Client: The target is a YbjN domain-containing protein from Cyanophyceae. Its site is mostly helical, with greasy side chains mixed among small polar ones and several acids. How does a binder cover the grease without stranding the charges?

The target sequence: MDVAFPELTDYTNPMDDVETVISSLAEPDSAQVSHLDQGYLWRFRYGTAEIYVQMTGVSPDDTFTVWSSVLKLPVQGQTELYQQLLELNWATTMEARFAILNQEVVVVGTRSLLGLDPFEIARMITIAASLADLYDGELQMKFPAAG

My starting minibinder, 89 residues long: DDDDDDDSDDDAEDREDFREFIRLFFDIFVKKRLNQISSENLSKLLKKFKKLYKKLKKKFKKKKSKRGKFMLFLLKLFFGILFDFLFKI

Consultant: It uses its first and third helices, laying hydrophobic side chains on the site and pairing basic ones with the acids. Every structure and outcome here is computed, and no experiment supports them. Mutated residues are always the binder's, and the partners they touch are the target's. Each mutant is made from the template, meaning the best design so far, and compared with it.

Client: Take Phe70 to Lys with Leu77 to Gln, in helix 3. Phe70 covers the target's Thr20, Val21, Pro118 and Ala122, and Leu77 lies against Arg123. Is that a gain or a loss for binding?

Consultant: A predicted loss, so the template stays. Lys70 keeps only Val21 and Ala122, while Gln77 still meets Arg123. Polar groups may suit these packing positions poorly, though either mutation could be responsible.

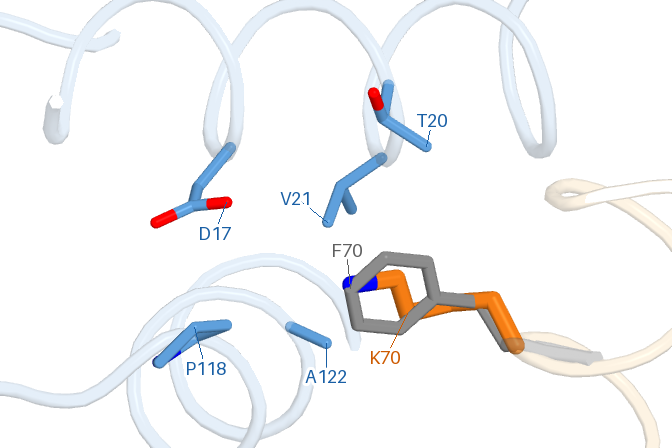
Phe70 to Lys near the target's Thr20, Val21, Pro118 and Ala122, with the old side chain gray, the new one orange and target residues blue. Dashes in these pictures mark polar contacts in a single prediction; some don't hold up in repeat predictions, and the text doesn't count them.

Client: Assuming Phe70 to Val were built alone, giving up the same ring, would it beat the template?

Consultant: Most likely yes, by the predictions, and it becomes the template. Val70 touches Pro6 and Ser24 instead. A compact hydrophobic group may let the helix settle more comfortably.

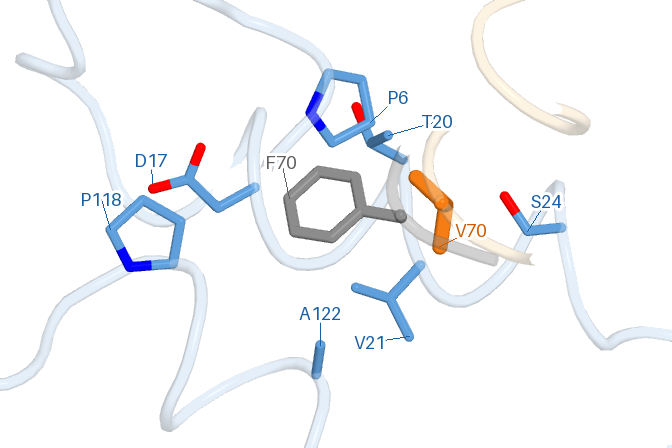
Phe70 to Val, with the target's Pro6, Thr20, Ser24 and Ala122.

Client: In helix 1, Asp27 has no lasting contact, and Phe29 now just grazes Ala91, Thr92 and Met94. How is binding affected by Asp27 to Lys with Phe29 to Arg?

Consultant: Positively, in the model, and both carry forward. Lys27 reaches Leu134, Arg29 rests on Met94, and the binder's Phe26 gains a backbone hydrogen bond to Thr92. Replacing an acid near the target's Glu138 may help, but neither mutation is isolated.

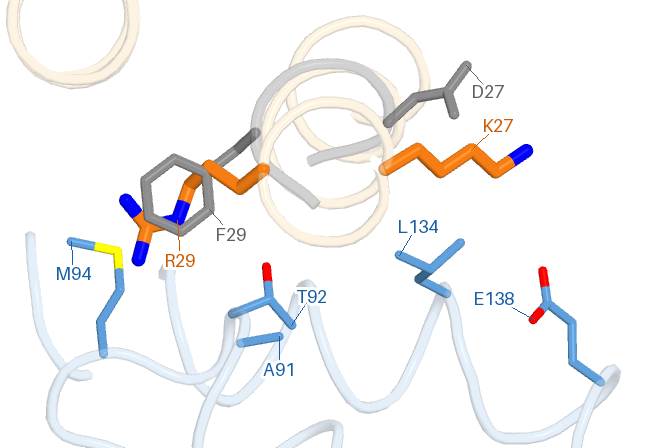
Phe29 to Arg and Asp27 to Lys, with the target's Thr92, Met94, Leu134 and Glu138.

Client: Ala12, in helix 1, has no stable partner. How does Ala12 to Ile fare?

Consultant: About equally, as computed, so it is not kept. Ile12 finds no partner either, presumably being too far away.

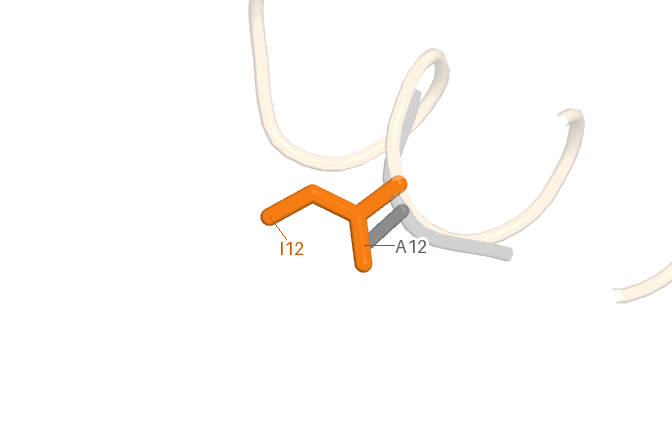
Ala12 to Ile, with no target residue close enough to draw.

Client: Also in helix 1, Ile22 touches Ser130, and Val30 touches Ala91 and Thr92. Is Ile22 to Leu with Val30 to Glu a gain or a loss?

Consultant: A predicted gain, and both join the template. Leu22 spans Thr126 and Ser130. Glu30 lies against Leu88 and Thr92 and hydrogen-bonds to Tyr135. It sits near the like-charged Glu138, but the binder's Lys27 now forms a salt bridge with that acid, perhaps offsetting the repulsion. The credit cannot be divided.

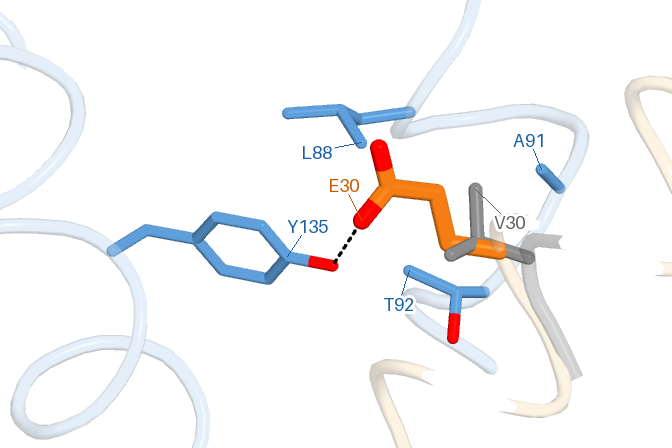
Val30 to Glu, with the target's Leu88, Ala91, Thr92 and Tyr135.

Client: Arg29 now rests on Thr92 and Met94, and Lys66, in helix 3, on Leu8 and Thr20. Would Arg29 to Gln with Lys66 to Ala beat the template?

Consultant: Probably not; they are predicted to be even, and the template stands. Gln29 hydrogen-bonds to Thr92, while Ala66 only brushes Thr20 and Ser24. The new bonding may balance the lost packing, or both may matter little.

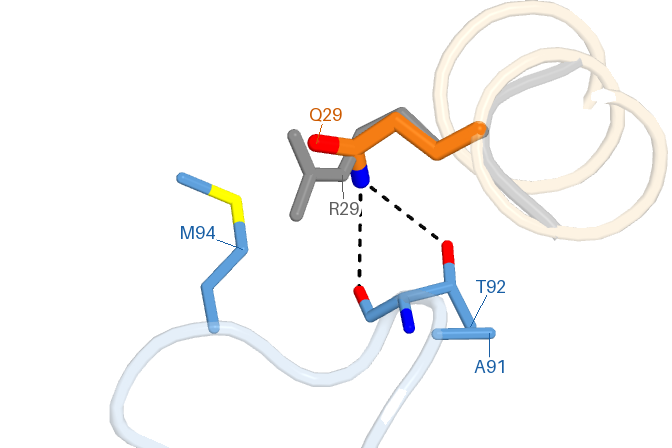
Arg29 to Gln, with the target's Ala91, Thr92 and Met94.

Client: Leu22 sits on Thr126 and Ser130, and Leu34, further along helix 1, on Glu87 and Ala91. What do Leu22 to Phe and Leu34 to Asp do to binding?

Consultant: They are expected to weaken it, so both are dropped. Phe22 keeps the same partners, but Asp34 loses hold of the target, and Phe26's backbone bond disappears. An acid near Glu87 is a plausible culprit, though the larger ring could also disturb the fit.

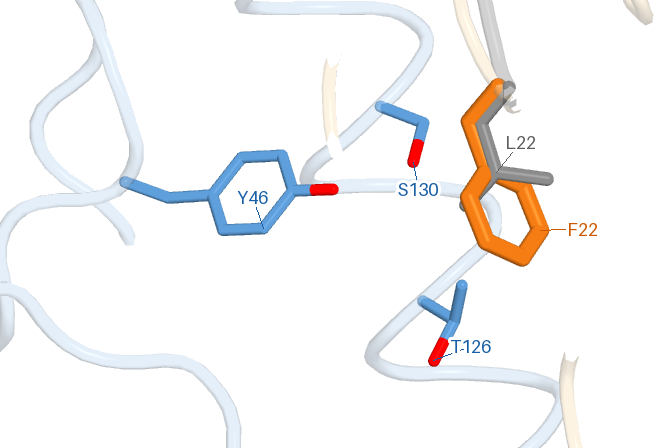
Leu22 to Phe, with the target's Tyr46, Thr126 and Ser130.

Client: How does Arg29 to Phe with Lys66 to Gln fare, given Arg29's contacts with Thr92 and Met94, and Lys66's with Leu8 and Thr20?

Consultant: About equally in the predictions, leaving the template unchanged. Phe29 retains Thr92, and Gln66 meets Glu7 and Thr20. Neither position seems to need its positive charge.

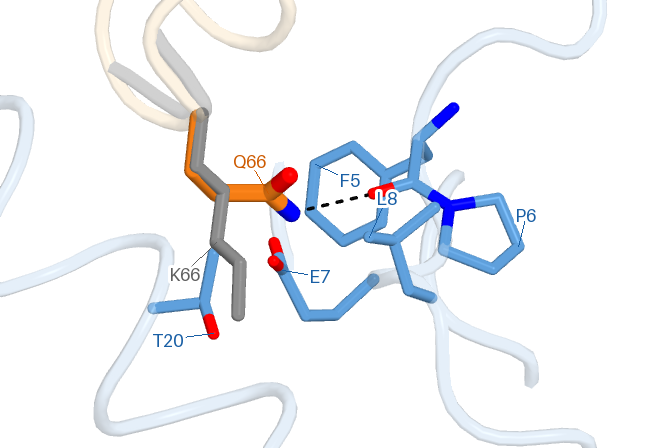
Lys66 to Gln, with the target's Glu7, Leu8 and Thr20.

Client: Early in helix 1, Arg15 hydrogen-bonds to Ala26's backbone and touches Pro28, while Phe18 lies on Leu25 and Thr126. Is Arg15 to Lys with Phe18 to Leu a gain or a loss?

Consultant: A large predicted loss, and it is discarded. The binder shifts position: Lys15 pairs with Asp133, Leu18 moves to Leu134, and the binder's Leu22, Lys66 and Arg67 lose contacts. The ring may help hold the binder in register, though this pair cannot establish that.

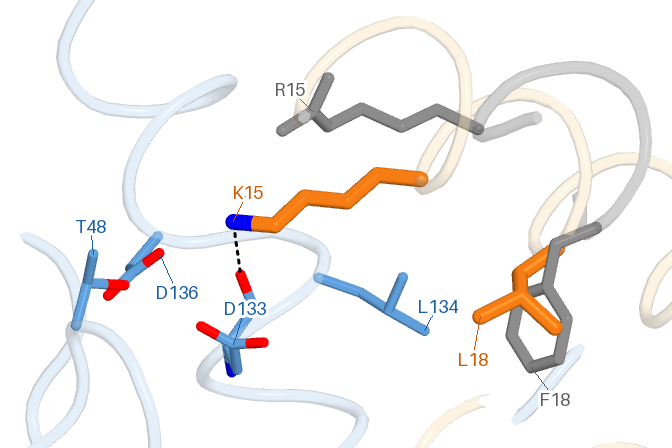
Arg15 to Lys and Phe18 to Leu, with the old binder laid onto the new pose beside the target's Asp133 and Leu134.

Client: On the same helix, Arg23 forms a salt bridge with Asp133 and touches Leu134, and Arg33 lies against Trp90 and Ala91. Would Arg23 to Leu with Arg33 to Leu beat the template?

Consultant: Probably not; it is predicted to fall short and is set aside. Both leucines keep those neighbours, but Leu23 cannot pair with an acid. The binder's Arg19 leaves Glu27 for Asp133, so the cost may be a lost charge pair.

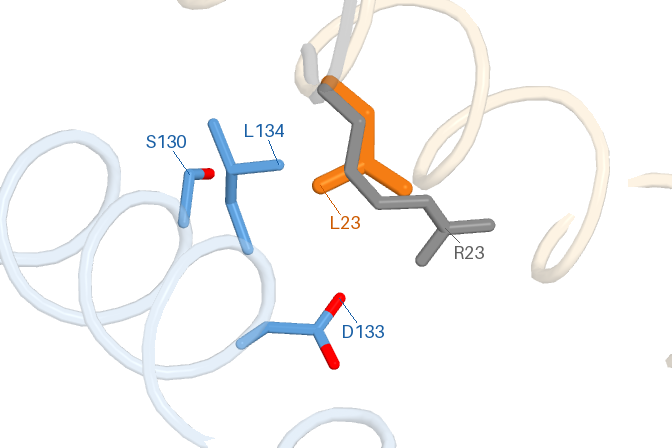
Arg23 to Leu, with the target's Ser130, Asp133 and Leu134.

Client: Phe25, in helix 1, touches Met94, and Arg67, in helix 3, hydrogen-bonds to Ser24's backbone. How is binding affected by Phe25 to Val with Arg67 to Thr?

Consultant: It isn't, really, in the model, so the template holds. Val25 no longer reaches the target, and Thr67 touches Ser23 and Ser24 without the bond. Both original contacts appear dispensable.

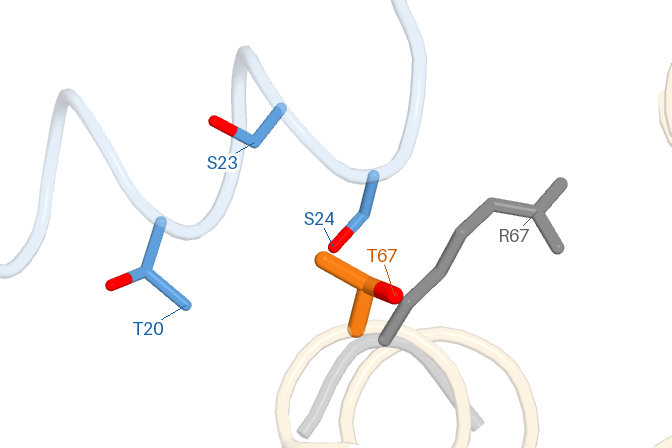
Arg67 to Thr, with the target's Thr20, Ser23 and Ser24.

Client: How does Phe18 to Tyr fare alone, at that spot on Leu25 and Thr126?

Consultant: It is predicted to fare worse, so Phe18 stays. Tyr18 only skims Leu25 and loses Thr126, and the binder's Arg19 again trades Glu27 for Asp133. The hydroxyl probably lacks room or a partner. With the leucine mutant, this suggests a close fit for phenylalanine.

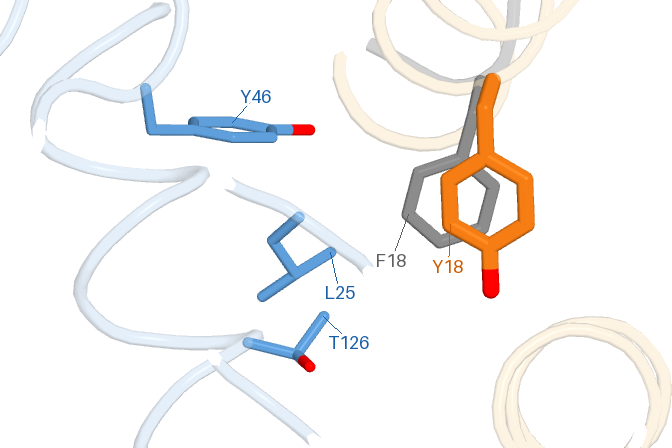
Phe18 to Tyr, with the target's Leu25, Tyr46 and Thr126.

Client: Arg15 and Arg67 bond to the backbone at Ala26 and Ser24, respectively. Is Arg15 to Ile with Arg67 to Lys a gain or a loss?

Consultant: Seemingly neither; the prediction is a wash, and neither is adopted. Ile15 grazes Ser24 and Leu25, Lys67 touches Ser24, and both bonds vanish. Tolerance at position 15 points further toward Phe18 as the cause of that earlier shift.

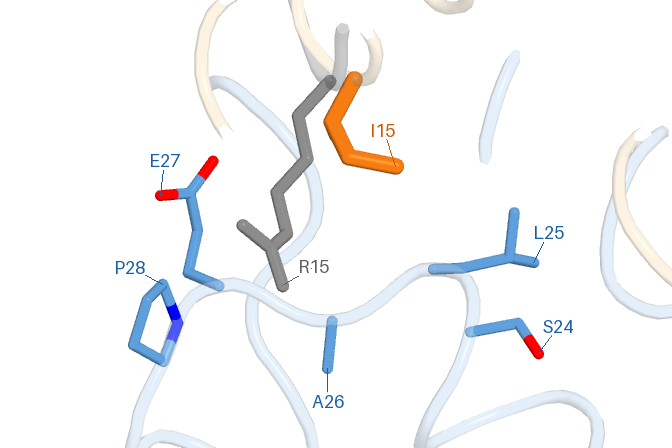
Arg15 to Ile, with the target's Ser24, Leu25, Ala26 and Pro28.

Client: Phe78, in helix 3, covers Thr126 and Ile127, and Arg29 has Thr92 and Met94. Would Arg29 to Leu with Phe78 to Met beat the template?

Consultant: Probably not; modelled binding is weaker, and the template remains. Leu29 keeps Thr92, Met78 scarcely reaches Ile127, and Phe26's backbone bond goes. Since position 29 accepts glutamine and phenylalanine, I suspect the missing ring at 78.

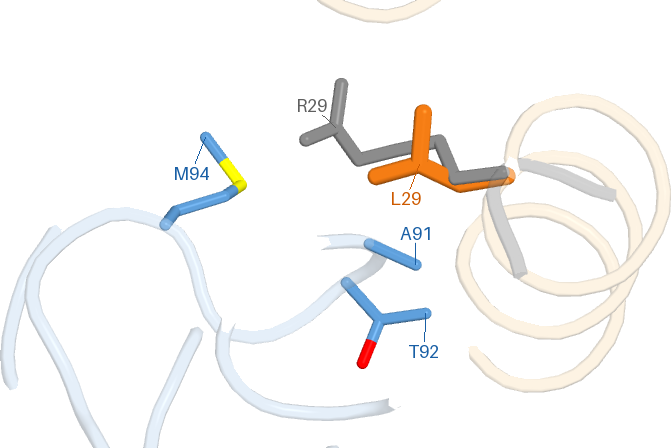
Arg29 to Leu, with the target's Ala91, Thr92 and Met94.

Client: What happens to binding with Leu22 to Gln, over Thr126 and Ser130, plus Lys66 to Gln, over Leu8 and Thr20?

Consultant: Little is predicted to change, so neither is retained. Gln22 gives up Thr126 but hydrogen-bonds to Ser130, possibly a fair exchange. Gln66 again meets Glu7 and Thr20.

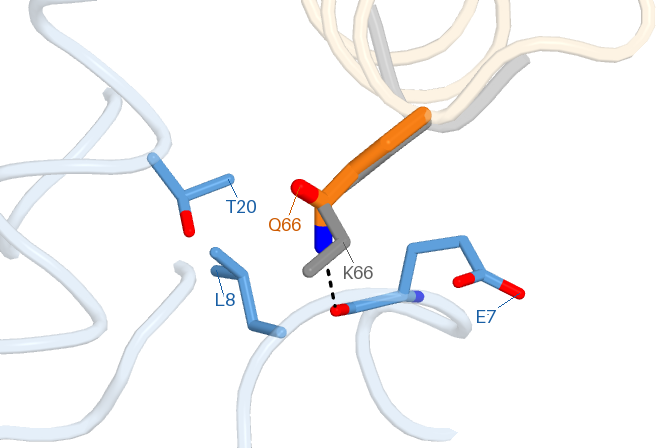
Lys66 to Gln, beside the target's Glu7, Leu8 and Thr20.

Client: How does Arg15 to Ile with Arg33 to Gln fare? The first arginine touches Ala26 and Pro28, the second Trp90 and Ala91.

Consultant: About equally, as modelled, with no change of template. Ile15 brushes Ser24 and Leu25, and Gln33 keeps only Ala91. Arg33 looks replaceable, which makes Arg23 the likelier source of the double leucine mutant's loss.

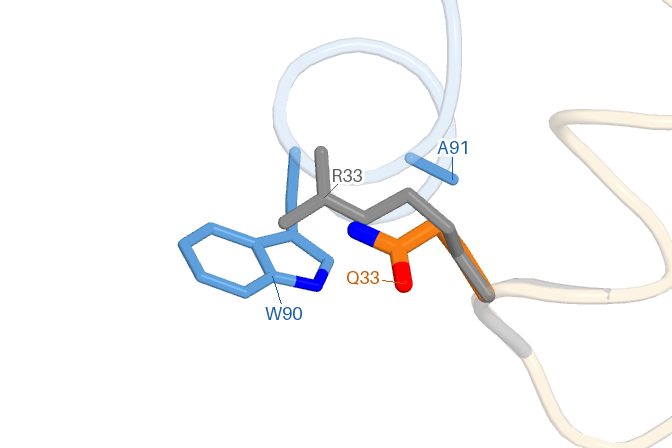
Arg33 to Gln, with the target's Trp90 and Ala91.

Client: Is Leu22 to Val, at Thr126 and Ser130, with Arg29 to His, at Thr92 and Met94, a gain or a loss?

Consultant: A predicted loss, so neither is kept. His29 hydrogen-bonds to Thr92, much as glutamine does. Val22 retains only Ser130 and, unlike glutamine, offers no hydrogen bond in place of Thr126. That may be the cost, though histidine could contribute.

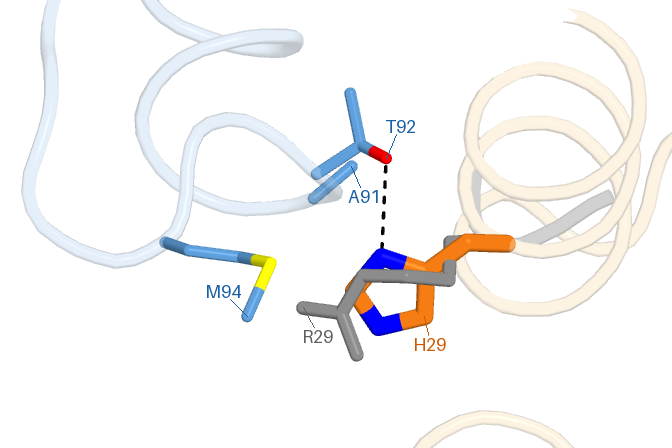
Arg29 to His, with the target's Ala91, Thr92 and Met94.

Client: Lys27 pairs with Glu138, and Phe73, in helix 3, touches Phe5 and Phe119. Would Lys27 to Trp with Phe73 to Tyr beat the template?

Consultant: Probably not; they are computed to be even, so the template stays. Trp27 trades the salt bridge for packing on Leu134, and Tyr73 keeps Phe119. That salt bridge seems replaceable.

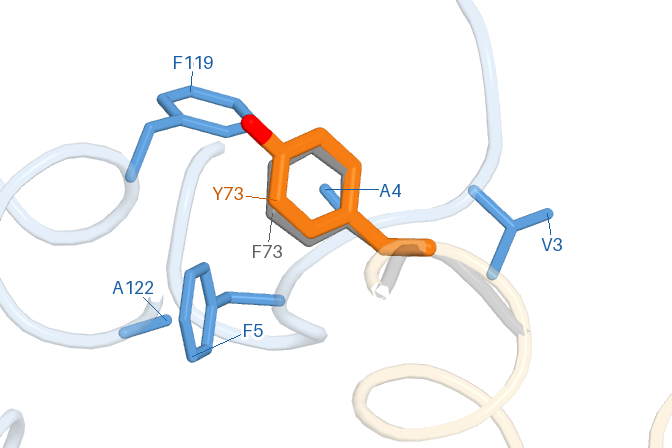
Phe73 to Tyr, with the target's Phe5, Phe119 and Ala122.

Client: Which design is best overall?

Consultant: The one carrying Ile22 to Leu, Asp27 to Lys, Phe29 to Arg, Val30 to Glu and Phe70 to Val. It is predicted to bind far better than the start, with a confidently modelled interface.

Its sequence: DDDDDDDSDDDAEDREDFREFLRLFFKIREKKRLNQISSENLSKLLKKFKKLYKKLKKKFKKKKSKRGKVMLFLLKLFFGILFDFLFKI

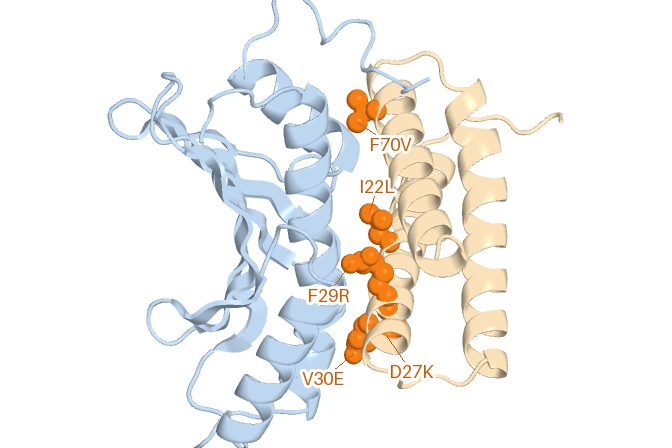
The final complex, with the target pale blue, the binder pale orange and side chains that differ from the start as orange spheres.

Client: So what does this target want from a binder?

Consultant: The predictions favor a hydrophobic centre: binder Phe18 on the target's Leu25 and Thr126, Phe78 on Thr126 and Ile127, and Leu22 on Thr126 and Ser130, where glutamine also serves. Binder Phe26, never varied, covers Met94, Ile127 and Leu131. At position 70 they prefer compact valine to phenylalanine.

Around that centre they favor Arg23 against the target's Asp133, Glu30 bonded to Tyr135, and Leu34 on Ala91, although that evidence comes from paired mutations. Binder positions 12, 15, 25, 27, 29, 33, 66, 67 and 73 tolerate at least some substitutions.

The clearest thing to avoid is replacing Phe18, even with tyrosine. More tentatively, avoid shortening position 22, removing the ring at 78, uncharging 23, putting an acid at 34, or making 70 and 77 polar together.